Student: The target is a DUF1273 domain-containing protein from Anaeromassilibacillus: MRAGQKGHYKNCCFMGHRDAPDGLYPLLRKEVERHILQCGVNRFFVGTYGNFDRMAASVLGEIKARYPHIRFYQMLAYPPEQEWMELPPGCERAVYPKKLARVPEKAAIPVLNRMVVDASDYVIAYVYRVSNGAYQTWKYARLREQRGLLCINNLAEF

The starting nanobody, numbered sequentially, is: EVQLVESGGGLVQAGESLRLSCAASGSTDLILFTGWYRQPPGKQREGVAAIGPFGIINYAESVKGRFAISKANAKNTVYLQMNSLRPEDTAVYYCKVVRGRRRYWGQGTQVTVSS

In silico complex, binder last:
């Protein structure tokens, strides 16, 4: 067994405002690639809401052709509609954590976001305003970063 | 809770077009899925078209190239444009929305296509 196989997973998630502009795509692709090459990230968690999550899934599907060892998963706060279910290209599977079924419906997204942040070594973010749900998850991630538990790379400045 | 109201159904001749509308009201945040279903006379309800996560659109094979689903987010309305209608498209058409863990159905609108 080679050294490091027990801890070979390095996880990255995405956190961004739902209105993230399409023009971010080249920068997001560059940052995903940097995390693969320089940080050793090999597993990604993507959400299902808004344009930032859509772009992240698209970048990962595209970039798997060059880095076939990476895996990414679509994280669901609610059960999928199975008869119409279609994964983003290149996605390993959709994951609906069973314990979310026992969480109040209004809390499902915040609880999922915290679970994903807790499982991540890196966050690629696009957060530039202090309003609404993305900011609440941002604050949680920042507290963990201050404790040295993860690294955040925010593509927005401000 | 979401309320759905379908409209635009009616009686048309084969080859004609109809546009169905489904207006959503109430709590419309967190909608990840909107779809159209139909129930032909004496048959089970079947899927027609859907808009899923990331706006991914799917159609039943029997309607591909003839039907188009779209939505106007500012109006909380989803549409089904039905072109080149055939008698076998005769059905009650239902709008379905999935919000969180809950599924909502409209009351249905009748589409009848005569030869």
């Amino acid at each position: 067994m080679r050294a490091g196989q027990k801890g070979h997973y390095k996880n990255c998630c995405f956190m961004g405002h739902r209105d993230a502009p399409d023009g971010l795509y080249p920068l997001l692709r560059k940052e995903v690639e940097r995390h693969i090459l320089q940080c050793g990230v090999n597993r990604f968690f993507v959400g299902t809401y808004g344009n930032f999550d859509r772009m992240a899934a698209s970048v990962l599907g595209e970039i798997k052709a060059r880095y076939p060892h990476i895996r990414f998963y679509q994280m669901l706060a609610y059960p999928p509609e199975q008869e119409w279910m279609e994964l983003p290209p290149g996605c390993e599977r959709a994951v609906y954590p069973k314990k979310l079924a026992r969480v109040p419906e209004k809390a499902a997204i915040p609880v999922l976001n915290r679970m994903v942040v807790d499982a991540s070594d890196y966050v690629i973010a696009y957060v530039y305003r202090v309003s609404n749900g993305a900011y609440q998850t941002w604050k949680y991630a920042r507290l963990r970063e201050q404790r040295g538990l993860l690294c955040i790379n925010n593509l927005a400045e401000f | 809770e979401v309320q759905l109201v379908e409209s635009g159904g009616g009686l048309v001749q084969a080859g004609e077009s109809l546009r169905l509308s489904c207006a959503a009201s109430g709590s419309t945040d967190l909608i990840l899925f909107t779809g159209w279903y139909r129930q032909p006379p004496g048959k089970q309800r079947e899927g027609v078209a859907a808009i899923g996560p990331f706006g991914i659109i799917n159609y039943a094979e029997s309607v591909k190239g003839r039907f188009a689903i779209s939505k106007a987010n500012a109006k909380n309305t989803v549409y089904l444009q039905m072109n080149s209608l055939r008698p076998e498209d005769t059905a009650v058409y239902y709008c379905k929305v999935v919000r969180g863990r809950r599924r909502y159905w409209g009351q249905g609108t009748q589409v009848t296509v005569s030869s």

All structures and binding changes here are computational predictions rather than measurements. What does Leu32→Asn do in the first round?

Tutor: The modelled interaction is essentially unchanged, so the starting design stays. Leu32 in CDR1 rests against target Tyr49, whereas the polar Asn only grazes target Tyr78. Binder Leu30 gains contact with target Lys106, perhaps compensating.

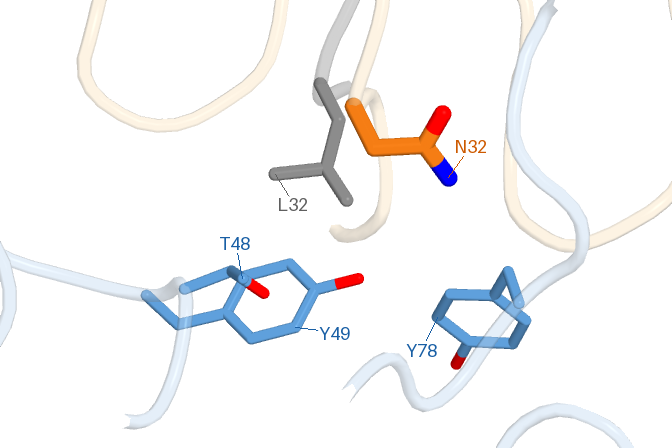
Leu32→Asn near target Thr48, Tyr49 and Tyr78, with the old side chain gray, the new orange and target residues blue. Here and below, any dashes link polar atoms that lie close in one sampled model; the text counts only contacts that most of the models share.

Student: What about Phe33→Ala/Ile56→Thr/Ile57→Leu?

Tutor: The calculation strongly disfavors it, and the binder cannot be placed reliably. Originally, Phe33 lies against target Glu81 and Trp84, Ile56 in CDR2 meets target Glu86, and Ile57 has no consistent contact. Losing nonpolar bulk may be the cost.

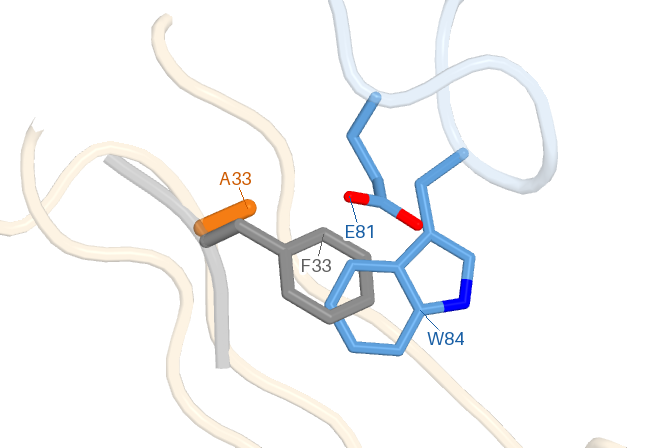
Phe33→Ala beside target Glu81 and Trp84.

Student: And Val98→Arg/Arg99→Lys, in CDR3?

Tutor: The modelled interaction gets weaker, with an uncertain pose. The original residues only brush target Glu81 and Glu105, respectively. Adding positive charge near glutamates sounds attractive, but the contacts leave this result unexplained.

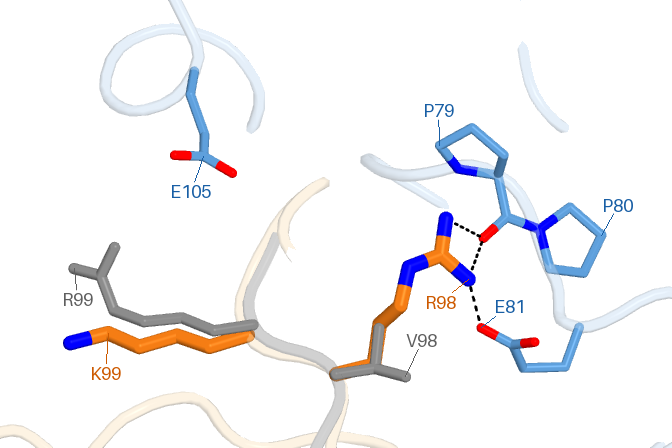
Val98→Arg/Arg99→Lys near target Pro79, Pro80, Glu81 and Glu105.

Student: How does Phe33→Ala/Phe54→Gly fare?

Tutor: It is computed to be unfavorable, again without a dependable pose. Phe54 in CDR2 covers target Gly47, Thr48, Asp53, Arg54, Ala57 and Pro88. Removing both rings probably leaves two patches uncovered.

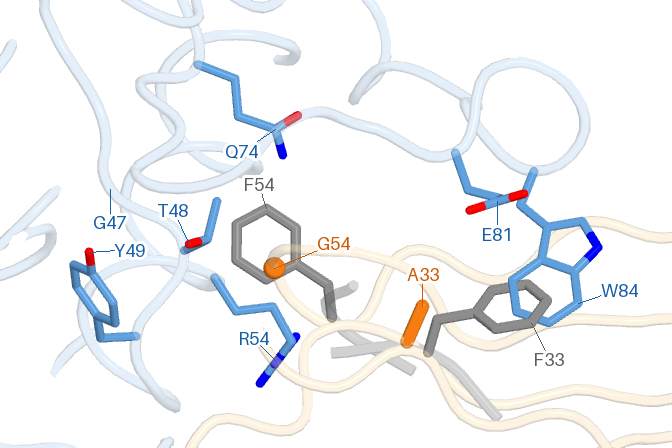
Phe33→Ala/Phe54→Gly with target Thr48, Arg54, Glu81 and Trp84.

Student: What happens with Leu30→Ile/Phe33→Val/Phe54→Tyr?

Tutor: The calculation disfavors it. Ile30 trades target Tyr49 for Tyr78 and Ile109, and Tyr54 adds a hydrogen bond to the backbone of target Gly47. However, Val33 reaches target Glu81 but not Trp84, and binder Arg101 leaves target Pro79. Those losses may outweigh the new bond.

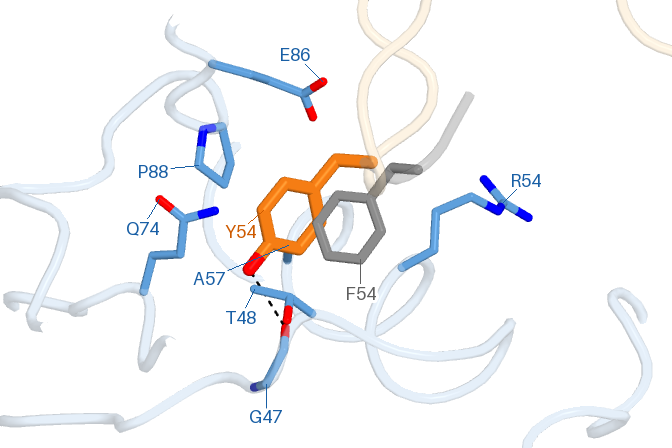
Phe54→Tyr among target Gly47, Thr48, Arg54 and Gln74.

Student: And Leu30→Ile/Phe33→Val/Arg101→Ala?

Tutor: The modelled interaction gets much weaker, and the pose is doubtful. Arg101 in CDR3 normally lies against target Pro79 and Glu105 and hydrogen-bonds to the backbone of target Leu100 and Val103. Alanine cannot reach that far, a plausible cause, though position 54 also differs from the previous round.

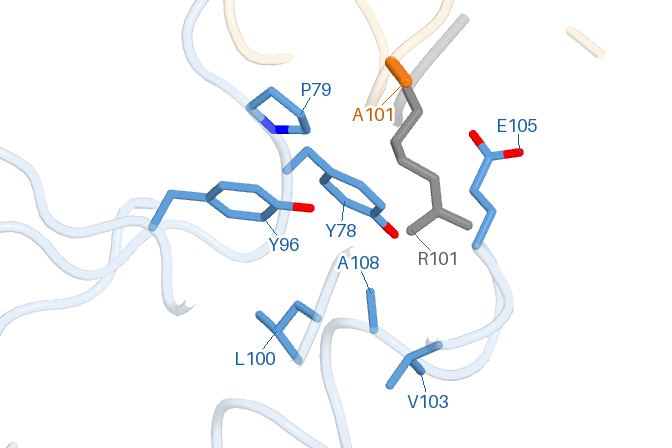
Arg101→Ala near target Pro79, Leu100, Val103 and Glu105.

Student: What about Leu30→Phe/Phe33→Gly/Ile56→Thr?

Tutor: This is computed to be highly unfavorable, with no trustworthy placement. It alters the residues facing target Tyr49, Trp84 and Glu86. Every design shrinking Phe33 has fallen behind, though always with other mutations present.

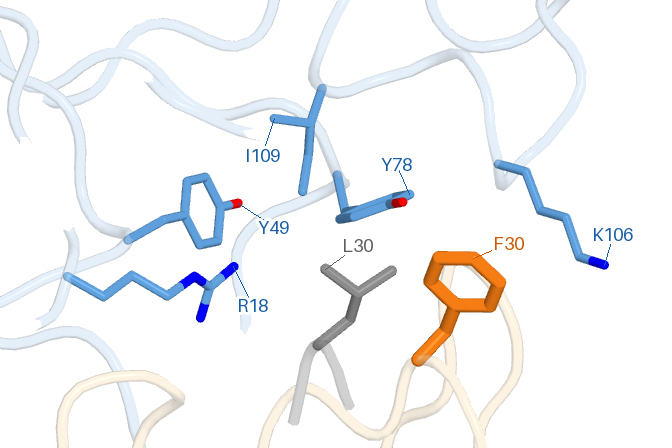
Leu30→Phe near target Tyr49, Tyr78, Lys106 and Ile109.

Student: What does Gly100→Met do?

Tutor: The calculation favors it, making this the best design so far. Glycine at this CDR3 position hardly reaches target Tyr78 and Glu105, while methionine settles against both. Its flexible, nonpolar side chain probably fills unused space beside the tyrosine ring.

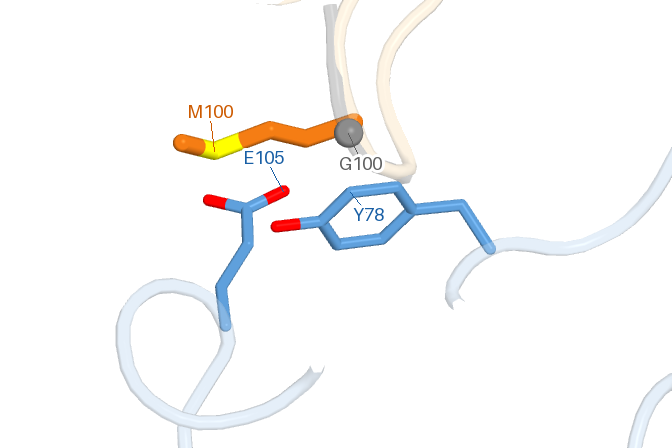
Gly100→Met beside target Tyr78 and Glu105.

Student: With Met100 in place, what about Asn58→Gln?

Tutor: The modelled interaction stays about level, so Asn58 remains. Both CDR2 amides touch target Trp84 and Glu86. The hydrogen bond moves from Glu86 to the Trp84 backbone, apparently an even trade.

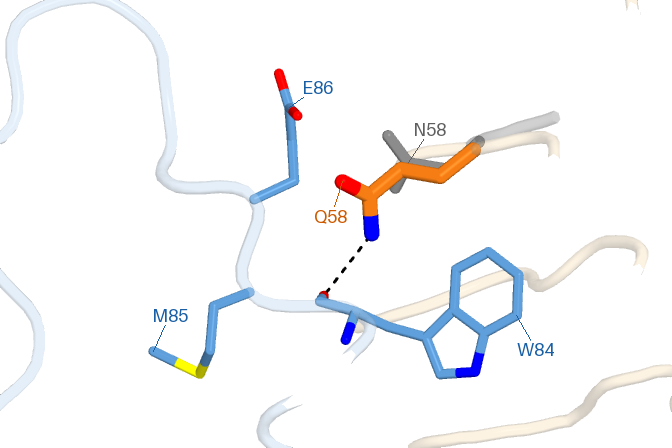
Asn58→Gln beside target Trp84, Met85 and Glu86.

Student: And Phe54→Leu/Val98→Ala?

Tutor: The modelled interaction gets stronger, and both mutations join the best design so far. Leu54 keeps target Thr48, Asp53 and Arg54 but releases Ala57 and Pro88, while Ala98 draws back from target Glu81. Binder Pro53 now meets target Thr48, binder Ile56 meets target Pro88, and binder Lys96 gains a salt bridge to target Glu83, although binder Asn58 loses its hydrogen bond. Smaller side chains may let their neighbors sit closer.

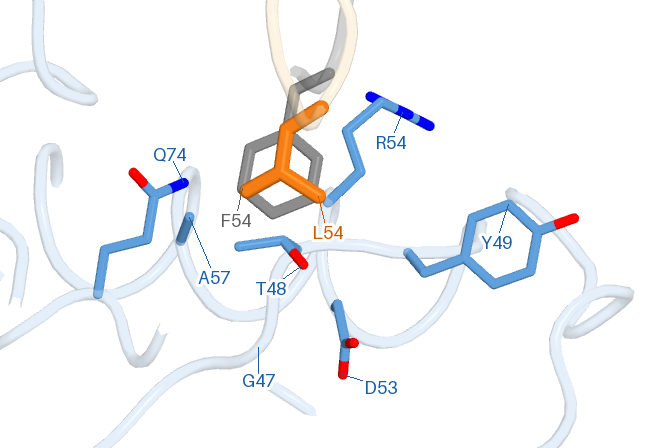
Phe54→Leu near target Thr48, Asp53, Arg54 and Ala57.

Student: How does Leu54→Gln/Tyr59→Ile/Met100→Trp compare?

Tutor: It is strongly disfavored by the calculation. Gln54 gives up leucine's packing for a hydrogen bond to the backbone of target Thr48, and binder Pro53 loses that threonine. Position 59 only skims target Trp84 either way. Trp100 adds contact with target Lys106, while binder Leu30 shifts from target Tyr49 and Ile109 to Tyr78. Lost nonpolar contact around Thr48 is one possible cause.

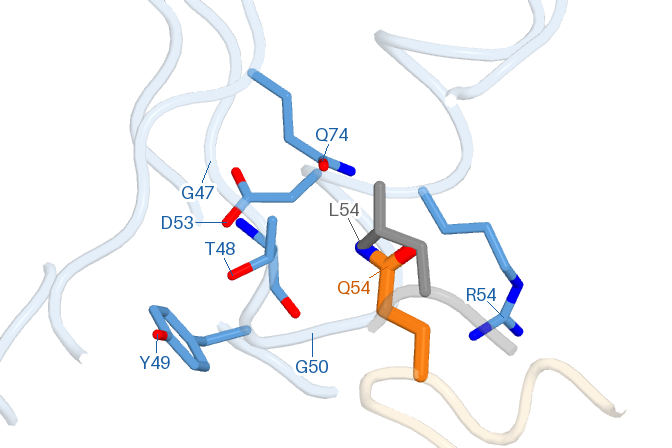
Leu54→Gln near target Thr48, Asp53 and Arg54.

Student: What about Leu30→Met/Ala98→His/Arg103→Asn?

Tutor: The modelled interaction weakens. Met30 keeps target Ile109 but loses Tyr49. His98 hydrogen-bonds to the backbone of target Pro79, as Arg103 in CDR3 did, but neutral Asn103 cannot replace arginine's salt bridge to target Glu81. Binder Lys96 also loses target Glu83, so reduced charge pairing may be responsible.

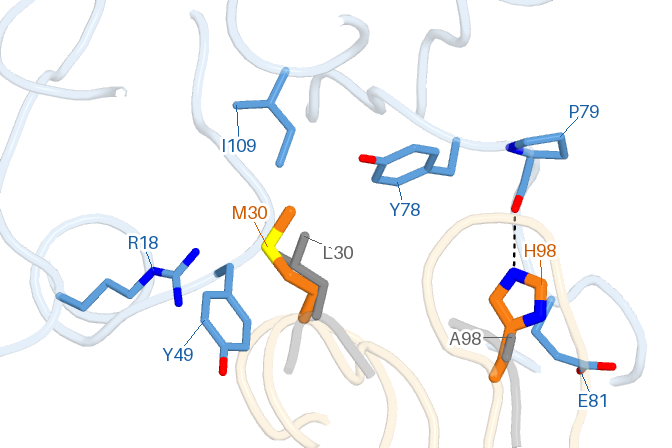
Leu30→Met/Ala98→His near target Tyr49, Pro79, Glu81 and Ile109.

Student: And Pro53→Ala/Tyr59→Gln/Arg103→Pro?

Tutor: The calculation finds this very unfavorable. Ala53 still meets target Thr48, and position 59 stays peripheral. Pro103 makes no lasting contact, and the salt bridges to target Glu81 from position 103 and to target Glu83 from binder Lys96 both disappear. Proline might also distort CDR3.

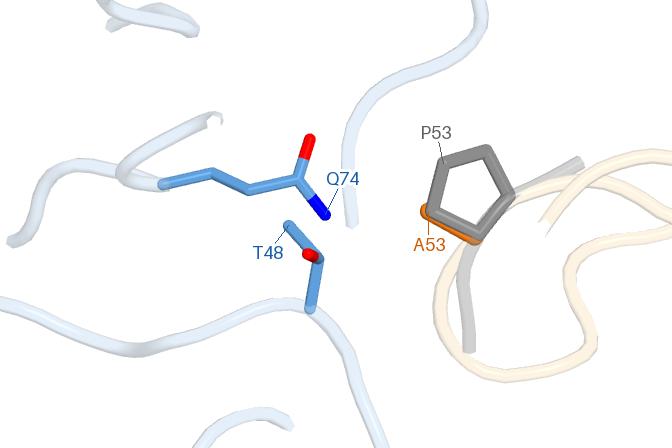
Pro53→Ala near target Thr48 and Gln74.

Student: What comes of Arg101→Ile/Arg103→Asn?

Tutor: The modelled interaction becomes far weaker. Ile101 retains contact with target Glu105, including a hydrogen bond from its own backbone, but loses target Pro79, Leu100 and Val103. Asn103 only grazes target Glu81, and binder Lys96 again loses target Glu83. Arginine's reach and charge both seem to matter here.

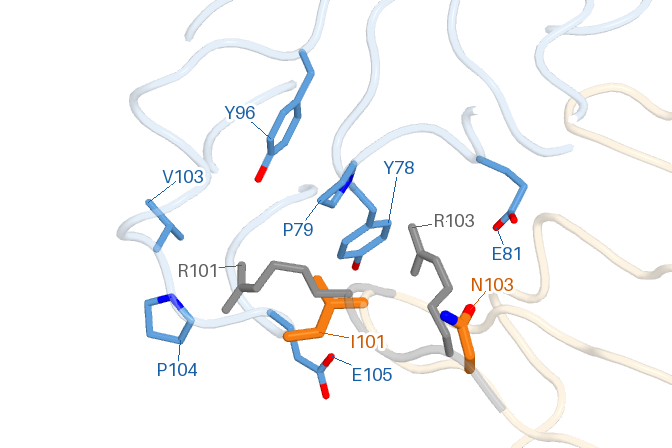
Arg101→Ile/Arg103→Asn near target Pro79, Glu81, Val103 and Glu105.

Student: What about Leu32→His/Gly52→Leu/Asn58→Thr?

Tutor: This is computed to be favorable and becomes the best design so far. Gly52 in CDR2 had no regular partner, whereas Leu52 lies against target Trp84 and Glu86. Thr58 keeps Trp84 but releases Glu86. His32 moves from target Tyr49 to Tyr78, and binder Leu30 loses target Tyr49 and Ile109. Covering the tryptophan more fully could explain the gain, but no mutation is isolated.

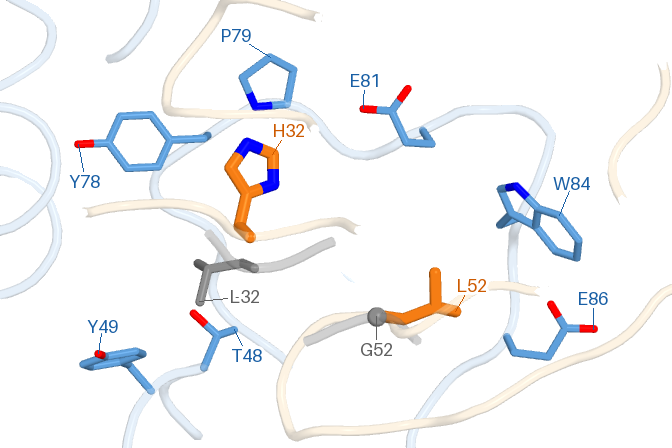
Leu32→His/Gly52→Leu near target Tyr49, Tyr78, Trp84 and Glu86.

Student: On that design, what does Phe33→Arg do?

Tutor: The calculation disfavors it. Arg33 touches target Pro80 and Glu81 without forming a salt bridge, and it abandons target Trp84. This single mutation suggests that a ring against the tryptophan is worth more than another positive charge.

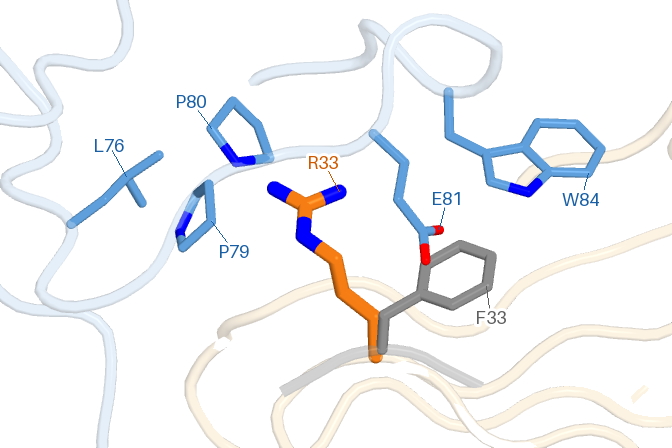
Phe33→Arg near target Pro80, Glu81 and Trp84.

Student: And Lys96→His/Arg101→Leu?

Tutor: The modelled interaction gets weaker. His96, in CDR3, offers a hydrogen bond to target Glu81 in place of lysine's salt bridges to Glu81 and Glu83. Leu101 rests against target Tyr78, Pro79 and Glu105, but its side chain cannot hydrogen-bond to the backbone of target Leu100 and Val103. Packing apparently cannot replace these polar links.

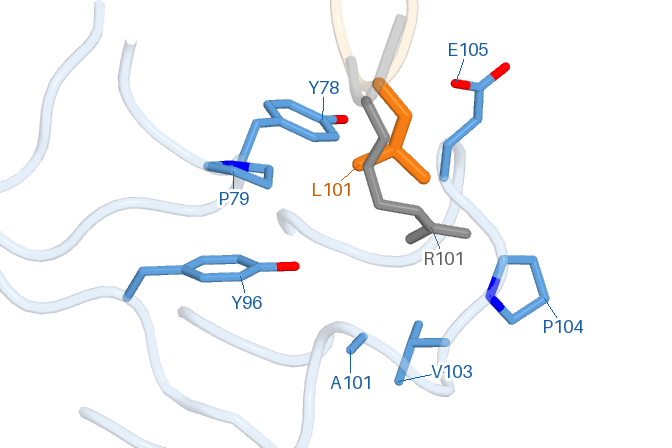
Arg101→Leu near target Tyr78, Pro79, Val103 and Glu105.

Student: Which design is best overall?

Tutor: The one carrying Leu32→His/Gly52→Leu/Phe54→Leu/Asn58→Thr/Val98→Ala/Gly100→Met. Its predicted interaction is much stronger than the starting design's, and its modelled pose is confident.

Its sequence is: EVQLVESGGGLVQAGESLRLSCAASGSTDLIHFTGWYRQPPGKQREGVAAILPLGIITYAESVKGRFAISKANAKNTVYLQMNSLRPEDTAVYYCKVARMRRRYWGQGTQVTVSS

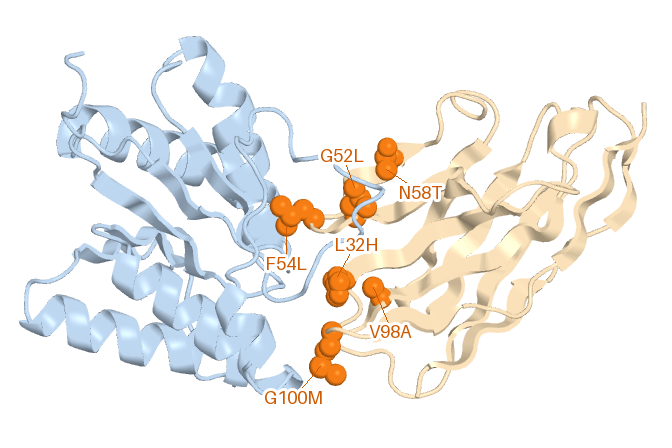
The whole final complex, with the target pale blue, the binder pale orange and side chains that differ from the start as orange spheres.

Student: So what does this target want from a binder?

Tutor: The predictions favor surrounding target Trp84 with binder Phe33, Ala50, Leu52 and Thr58, while framework Tyr37 hydrogen-bonds to it and to target Glu83. They favor nonpolar Pro53 and Leu54 at target Thr48, Ile56 along target Glu86 to Pro88, and His32 and Met100 against target Tyr78.

They also favor long, positive side chains in CDR3: Lys96 pairing with target Glu81 and Glu83, Arg103 with Glu81, Arg102 with Glu105, and Arg101 reaching the backbone of target Leu100 and Val103.

The calculation argues against replacing Phe33 with small or charged residues, giving up nonpolar packing at binder position 54, or removing the charge at binder positions 96, 101 and 103. Most of that evidence comes from combined mutations, so each position's share remains uncertain.